Side-chain swaps in a minibinder against an IPExxxVDY family protein

The surface this binder covers has two main parts: a loop near the target's N terminus, where hydrophobic residues give way to a run of aspartates, and a patch of strands and neighboring loops bearing leucine, phenylalanine and charged side chains. The target is an IPExxxVDY family protein from Bacteroidota, and the sequence shown may be just one domain of it. The binder is a helical miniprotein of 75 residues.

Target: MAKTVLRLDDSDKFDFILIGIVCFHNDYRICREINISLDIKMVRMNDFDVFNNKRMETQGFAFFQYLSKEFDEFCLVANKNPKGILIPEQKQMDYFLMIRQGQHQYDSDELVHQLKNTNTVLGAYKLDVTQLKSKENLVF

Starting binder: DKAEKILEAFKKLKEAREAGKAPTEEEVKKFYKIMSGNSDKFMKVSRSLGKDDRKLFKRIFHKVIKFIKEIFEDQ

Predicted structure:
């Protein structure tokens, strides 16, 4: 009985799929190609703002989002802008795709396979969010 | 109004979280039912919230989805 209780703590803060993407094309182009490949409809949102304590300034990164009717959330975020890098320990990645599962189950290996076959995508890599020092910058 | 009901339900769950309390299964099912079929209203409410509340709102709802799925699959 106690094992079926919904806990509202932060234990699931990083419970999402994270895929790093290497792509030398602009954000609108990669977003469109991923939309086609995954049959989703991410749209450009306001930049994702992160405060950089070292530089004492806010850094905005290109951000795209889609929420399905089944509450599956897809977010694409640029790792780089002229002022900095969102996840410095993964500076080789140009974009991150985050999937927070709703009613559907997604297989991260299958998603990586689909992304590797997506136009403009040079590489796609499953990442363990919990091993990233900058993981707080991936909570949208 | 469905958006108002969603926001009201979120505020109650946020209060429960701050108090360190778990909602009852019935409260969780009620929240899920209000949200089901209303993803457009979910996004409207989400966008109306401040940055921290928006993140919490989305995370709480995904917890609810996972919880409901586990209960349904166990039956």
């Amino acid at each position: 009985m106690a094992k079926t209780v919904l806990r509202l703590d932060d234990s699931d803060k990083f419970d999402f799929i994270l895929i790093g993407i290497v792509c030398f094309h602009n954000d609108y182009r990669i977003c469109r190609e991923i939309n086609i490949s995954l049959d989703i409809k991410m749209v450009r949102m306001n930049d994702f703002d992160v405060f950089n304590n070292k530089r004492m300034e806010t850094q905005g990164f290109a951000f795209f989002q889609y929420l399905s009717k089944e509450f599956d959330e897809f977010c694409l975020v640029a790792n780089k802008n002229p002022k900095g890098i969102l996840i410095p320990e993964q500076k080789q990645m140009d974009y991150f795709l985050m999937i927070r599962q709703g009613q559907h189950q997604y297989d991260s290996d299958e998603l990586v396979h689909q992304l590797k076959n997506t136009n403009t995508v040079l590489g796609a890599y499953k990442l363990d969010v919990t091993q990233l020092k900058s993981k707080e910058n991936l909570v949208f | 109004d469905k958006a108002e009901k969603i926001l009201e339900a979120f505020k109650k769950l946020k209060e429960a979280r701050e108090a360190g309390k778990a909602p009852t299964e019935e409260e969780v099912k009620k929240f899920y039912k209000i949200m089901s079929g209303n993803s457009d209203k979910f996004m409207k409410v989400s966008r109306s919230l401040g940055k921290d509340d928006r993140k919490l709102f989305k995370r709480i709802f995904h917890k609810v989805i996972k919880f409901i799925k586990e209960i349904f699959e166990d039956q």

Every structure and outcome here comes from computed predictions of the interface, and no affinity has been measured.

At the start, the binder's R17, P23, V28 and F67 lie along the target's N-terminal loop, while its R59, K63 and K66 pair with aspartates. Binder residues M35, F42, F61 and I65 gather around the target's F71. Each mutant is compared with the parent, meaning the best design so far, and all swaps are in the binder.

1. Swapping R to T at position 59 gives a mutant that scores below the parent. From helix 4, the arginine forms salt bridges with the target's D10 and D12 and lies against K13, whereas threonine only grazes D9. A short, neutral side chain probably serves this acidic stretch less well, though the binder's K55 and K58 also lose contacts.

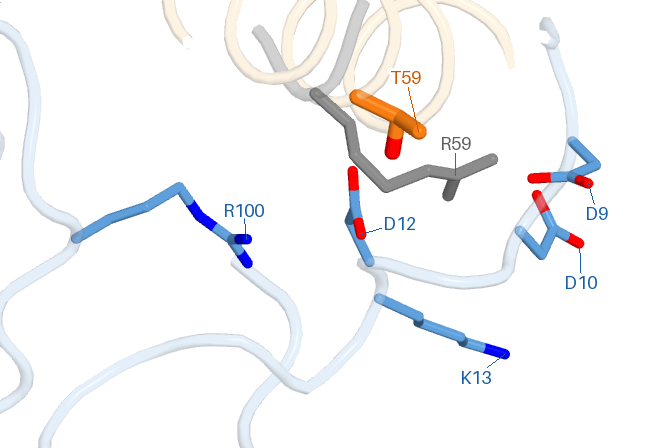
R to T at position 59 near the target's D9, D10, D12 and K13, with the old side chain gray, the new one orange and target residues blue. Throughout, dashed lines are the polar contacts of just the one model drawn; the text goes by what most predictions agree on, which may be fewer bonds.

2. With A to T at position 16, in helix 1, the mutant scores level with the parent. Alanine just reaches the target's L8, and the larger threonine rests against it. The added contact brings no evident benefit, and the swap is dropped.

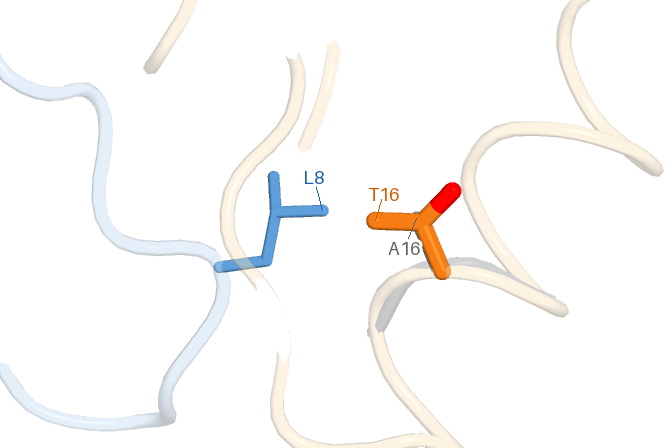
A to T at position 16, beside the target's L8.

3. The mutant with F to Q at position 42 underperforms by a wide margin in silico. The phenylalanine, in helix 3, spans the target's L67 and F71, while glutamine keeps only F71. A polar amide is probably a poor replacement for an aromatic ring on this hydrophobic patch.

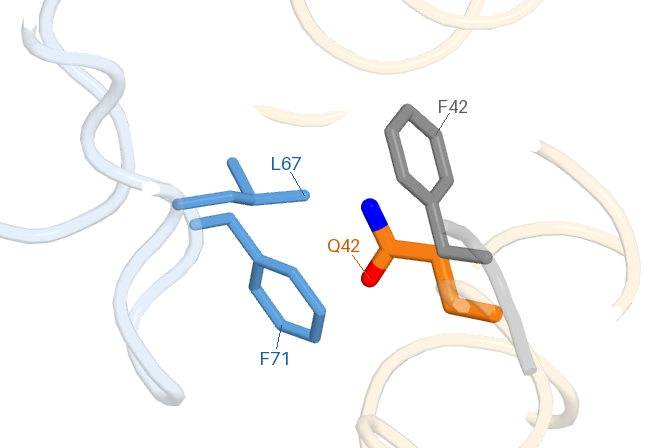
F to Q at position 42, with the target's L67 and F71.

4. Changing P to L at position 23 puts the mutant far above the parent. The proline, in the loop after helix 1, touches the target's L6 and L8. Leucine keeps the L8 contact and forms a backbone-to-backbone hydrogen bond with L6, while the binder's A22 settles against the target's V5. Proline lacks a backbone NH, so replacing it plausibly lets the two loops pair, with leucine supplying a well-fitting side chain. This mutant becomes the parent.

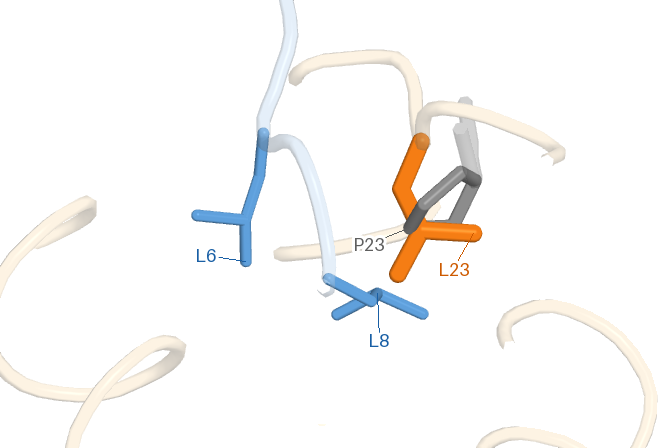
P to L at position 23, with the target's L6 and L8.

5. Two swaps together, M to F at position 43 and H to T at position 62, underperform the parent in silico. Position 43 trades the target's Q65 for F71 while keeping L67, and the binder's F42 loses its own L67 contact. T62 still meets the target's R100 but lacks the histidine's hydrogen bond to the Q101 backbone. Either crowding or the missing bond could be responsible.

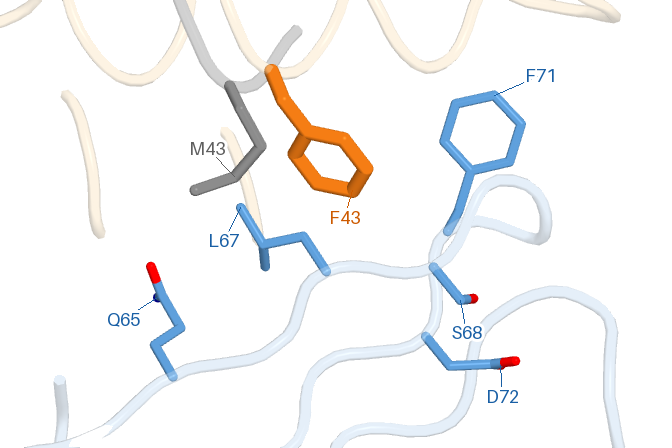
M to F at position 43, with the target's Q65, L67 and F71.

6. After L to F at position 13, the design scores below the parent. The ring presses against the target's L8, which leucine only brushes, but the binder's R17 loses its hydrogen bond to the L8 backbone and K58 loses one to the target's F140. The extra bulk in helix 1 may cost more in displaced neighbors than it adds in packing.

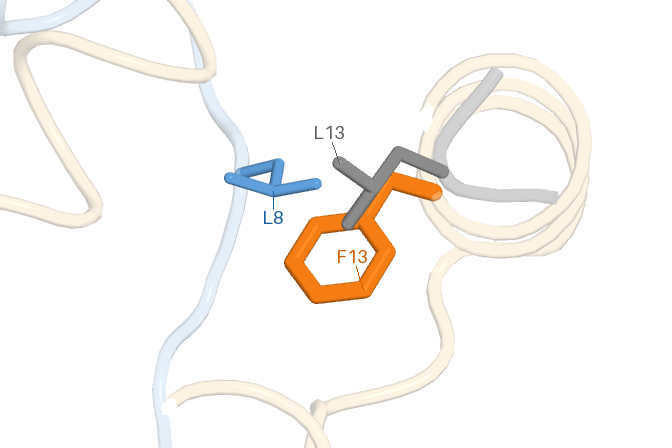
L to F at position 13, next to the target's L8.

7. E to A at position 15 makes no appreciable difference in silico. Neither side chain keeps up a contact with the target, which probably explains the indifference. The parent retains E15.

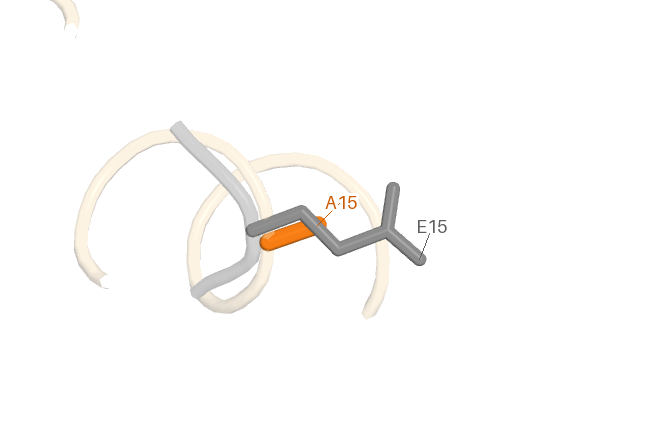
E to A at position 15, with no target residue near enough to be drawn.

8. Combining R to N at position 47 with I to L at position 65 yields a tie with the parent. The shorter N47 nearly loses touch with the target's M45. L65 keeps the target's G102 and exchanges F71 for Q103. The pair is tolerated but not kept.

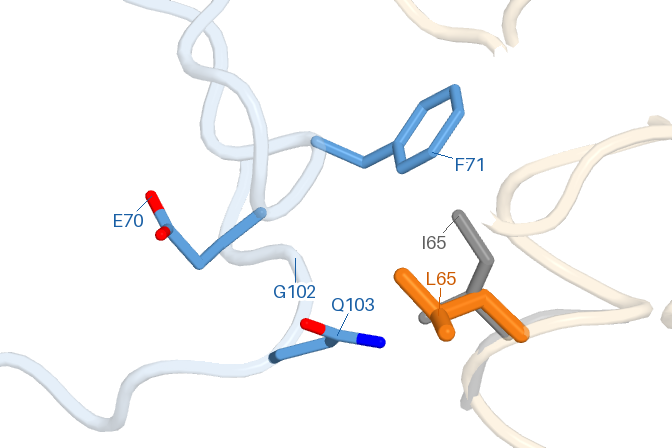
I to L at position 65, with the target's F71, G102 and Q103.

9. A mutant carrying S to F at position 36 and R to N at position 59 scores about the same as the parent. Position 36 stays peripheral, skimming the target's Q103 instead of F71. N59 gives up the salt bridge to the target's D10, but the binder's H62, K63 and K66 gain polar contacts with D15, S11 and D12, respectively. These may compensate, so losing the arginine is not always costly.

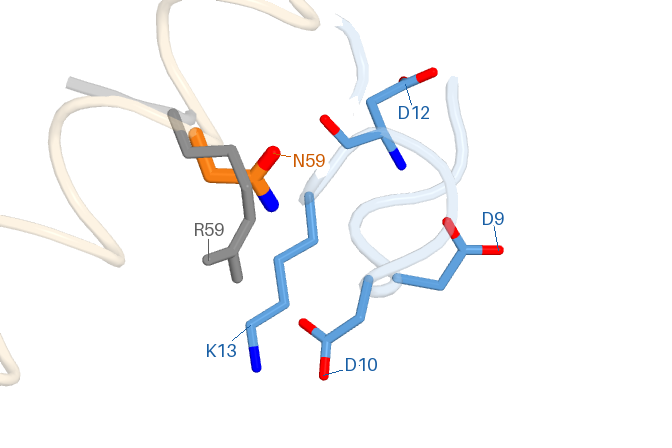
R to N at position 59, with the target's D9, D10, D12 and K13.

10. For A to V at position 22, the outcome matches the parent's. Valine keeps alanine's contact with the target's V5 and also reaches R7, while the binder's K58 loses its hydrogen bond to the target's F140. The loop seems to have room for a little more bulk without profiting from it, and A22 stays.

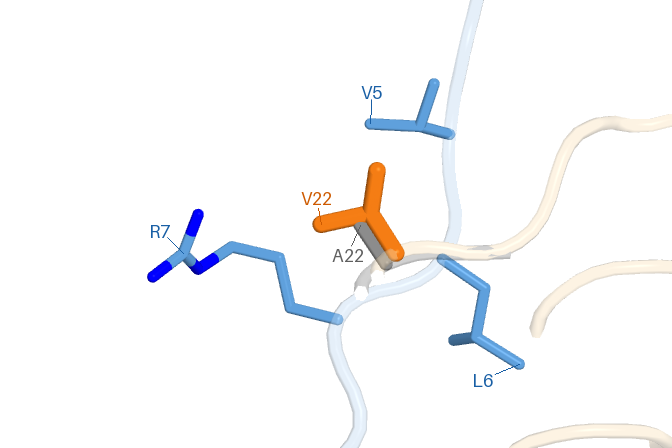
A to V at position 22, along the target's V5, L6 and R7.

11. A to W at position 22, together with K to Y at position 66, scores far below the parent. Tryptophan meets the target's V5 and R7, as valine does. Y66 gives up the lysine's salt bridge with the target's D15 and makes only glancing contact with Q101 and G102. The lost charge pair and the large indole are both suspects, and this mutant cannot separate them.

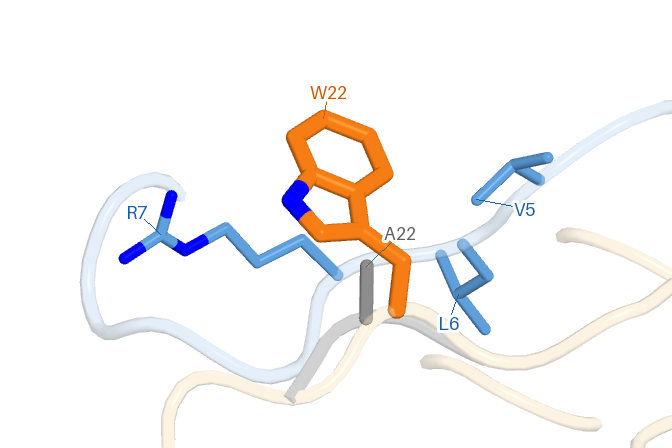
A to W at position 22, along the target's V5, L6 and R7.

12. Pairing A to Y at position 22 with H to W at position 62 leaves the design even with the parent. Y22 adds a hydrogen bond to the target's R7. W62 keeps the histidine's partners and extends over the target's L67, F71 and E73. Meanwhile the binder's K55, K58 and K63 each lose a hydrogen bond to the target's backbone, which may cancel the gains. Neither swap is carried forward.

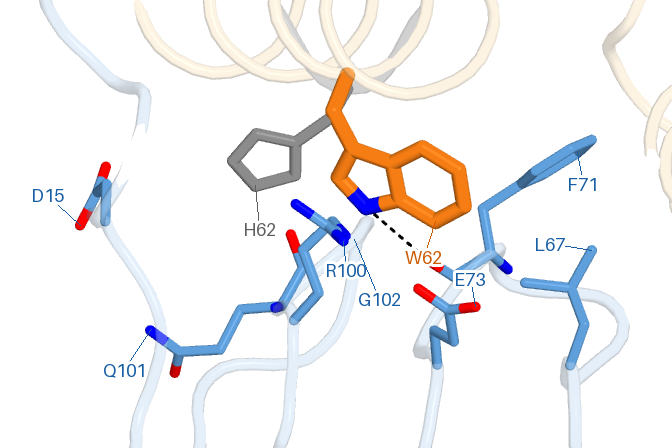
H to W at position 62, among the target's L67, F71, E73, R100 and Q101.

13. With S to D at position 39 and F to V at position 42, the mutant heavily underperforms in silico. Both positions lose the target's F71, as does the binder's M35, leaving D39 against K69 and V42 against L67. Thinner cover over F71 is a likely cause. The result agrees with mutant 3 in favoring the ring at 42, although the new negative charge may share the blame.

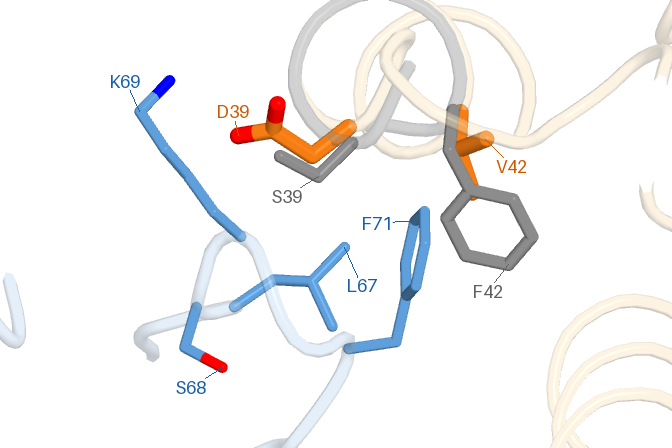
S to D at position 39 and F to V at position 42, with the target's L67, K69 and F71.

14. L to V at position 23 plus K to R at position 58 lands far below the parent. Valine preserves both the backbone bond to the target's L6 and the contact with L8. R58 keeps the salt bridge to the target's E73, but no longer lies snugly against it and sits near the positively charged R100. Repulsion or a poorer fit of the branched valine could contribute, but such similar contacts do not explain so large a drop.

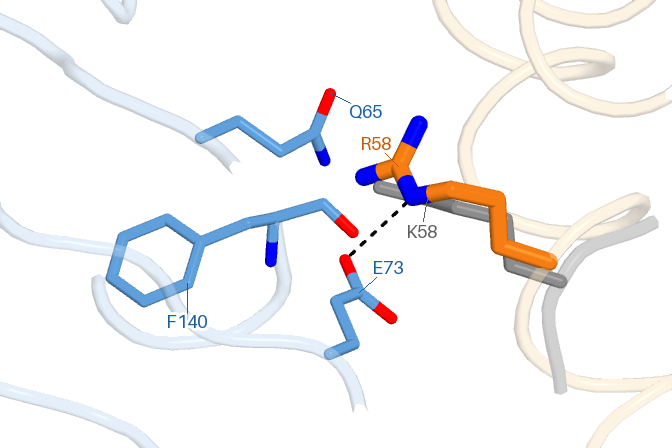
K to R at position 58, with the target's Q65, E73 and F140.

15. The combination of K to R at position 21 and A to Y at position 22 also scores far below the parent. Position 21 shifts from a faint contact with the target's L8 to one with L6. Y22 leaves the target's V5 for T4, L6 and R7, without the hydrogen bond it makes in mutant 12. The loops may be aligned differently, but since that mutant tolerates Y22, tyrosine alone cannot be blamed.

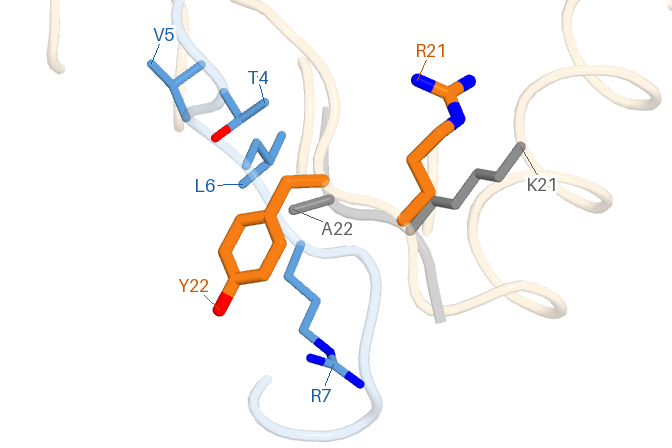
A to Y at position 22 and K to R at position 21, along the target's T4, V5, L6 and R7.

16. Making K to F at position 58 and F to K at position 67 produces a mutant that outperforms the parent in silico. F58 gives up the salt bridge to the target's E73 and the hydrogen bond to F140, and instead lies across Q65, L67 and E73. K67 loses the target's T4 but stays against V5 and L6 and hydrogen bonds to the V5 backbone. The binder's L23 gains a backbone bond with V5 too, and its T24 reaches the target's A2. Broader cover of the strands and closer loop pairing may both help. This mutant becomes the parent, with both swaps.

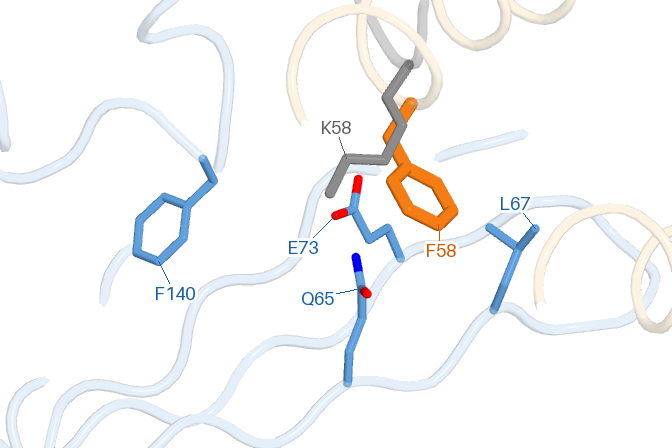
K to F at position 58, with the target's Q65, L67, E73 and F140.

17. The single swap F to I at position 58 scores below the parent. Isoleucine retains the target's L67 and E73 but misses Q65, and the binder's S39, K55 and K69 each lose a contact. Hydrophobicity alone appears insufficient here, and the ring's reach and flat face probably matter.

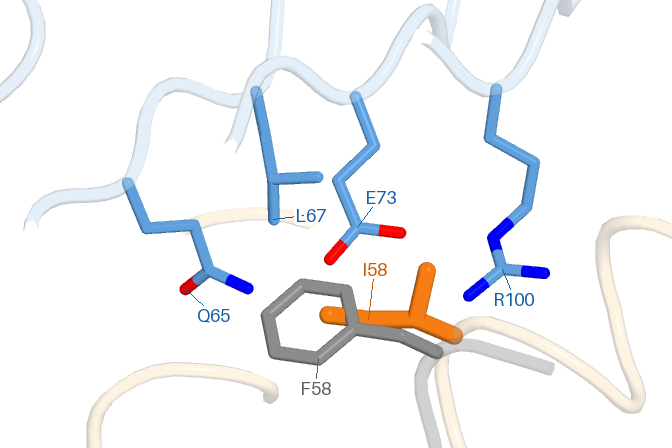
F to I at position 58, with the target's Q65, L67 and E73.

18. A to V at position 22, made with R to L at position 59, performs on a par with the parent. V22 adds the target's L6 and R7 to alanine's contact with T4. L59 loses the salt bridge to the target's D10 and leans on D12. Elsewhere, the binder's K51 loses its salt bridge to the target's D49, while E25 and H62 gain hydrogen bonds to K3 and D15, respectively. The changes seem to balance, and the parent stays.

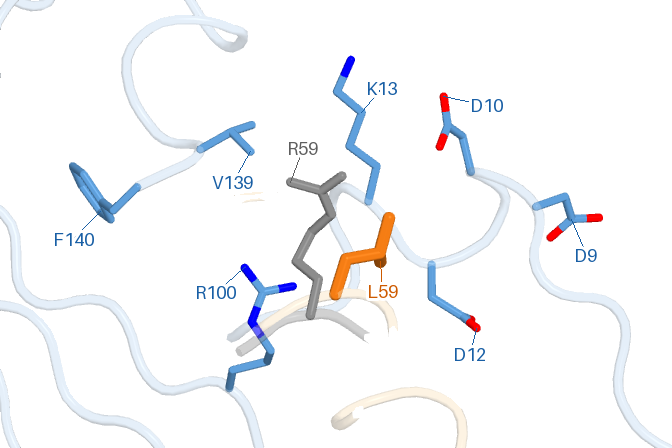
R to L at position 59, with the target's D9, D10, D12 and K13.

The best design overall is mutant 16, which carries P to L at position 23, K to F at position 58 and F to K at position 67. It scores far above the starting binder, and its interface is predicted with confidence.

Final binder: DKAEKILEAFKKLKEAREAGKALTEEEVKKFYKIMSGNSDKFMKVSRSLGKDDRKLFFRIFHKVIKKIKEIFEDQ

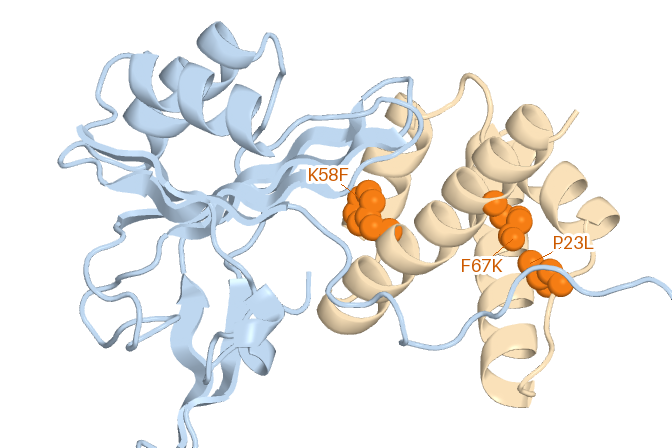
The whole final complex, with the target pale blue, the binder pale orange and the side chains that differ from the start as orange spheres.

The predictions favor a binder that pairs its backbone with the target's V5 and L6 and covers L8, with leucine in preference to proline at binder position 23. Lysine at 67 adds a bond to the same loop, though it is tested only alongside F58. Over the target's strands, they favor aromatic rings: F42 against the target's F71, and F58 across Q65, L67 and E73.

The target's aspartates are met by the binder's R17, R59 and K63. Among these, R59 is negotiable, since threonine scores lower but asparagine and leucine hold level in double mutants.

The swaps to avoid, by these predictions, are polar or smaller residues at 42, isoleucine in place of the ring at 58, and phenylalanine at 13. Extra bulk at 16 or 22 brings no computed gain, so additional contacts alone are a poor guide to what this target favors.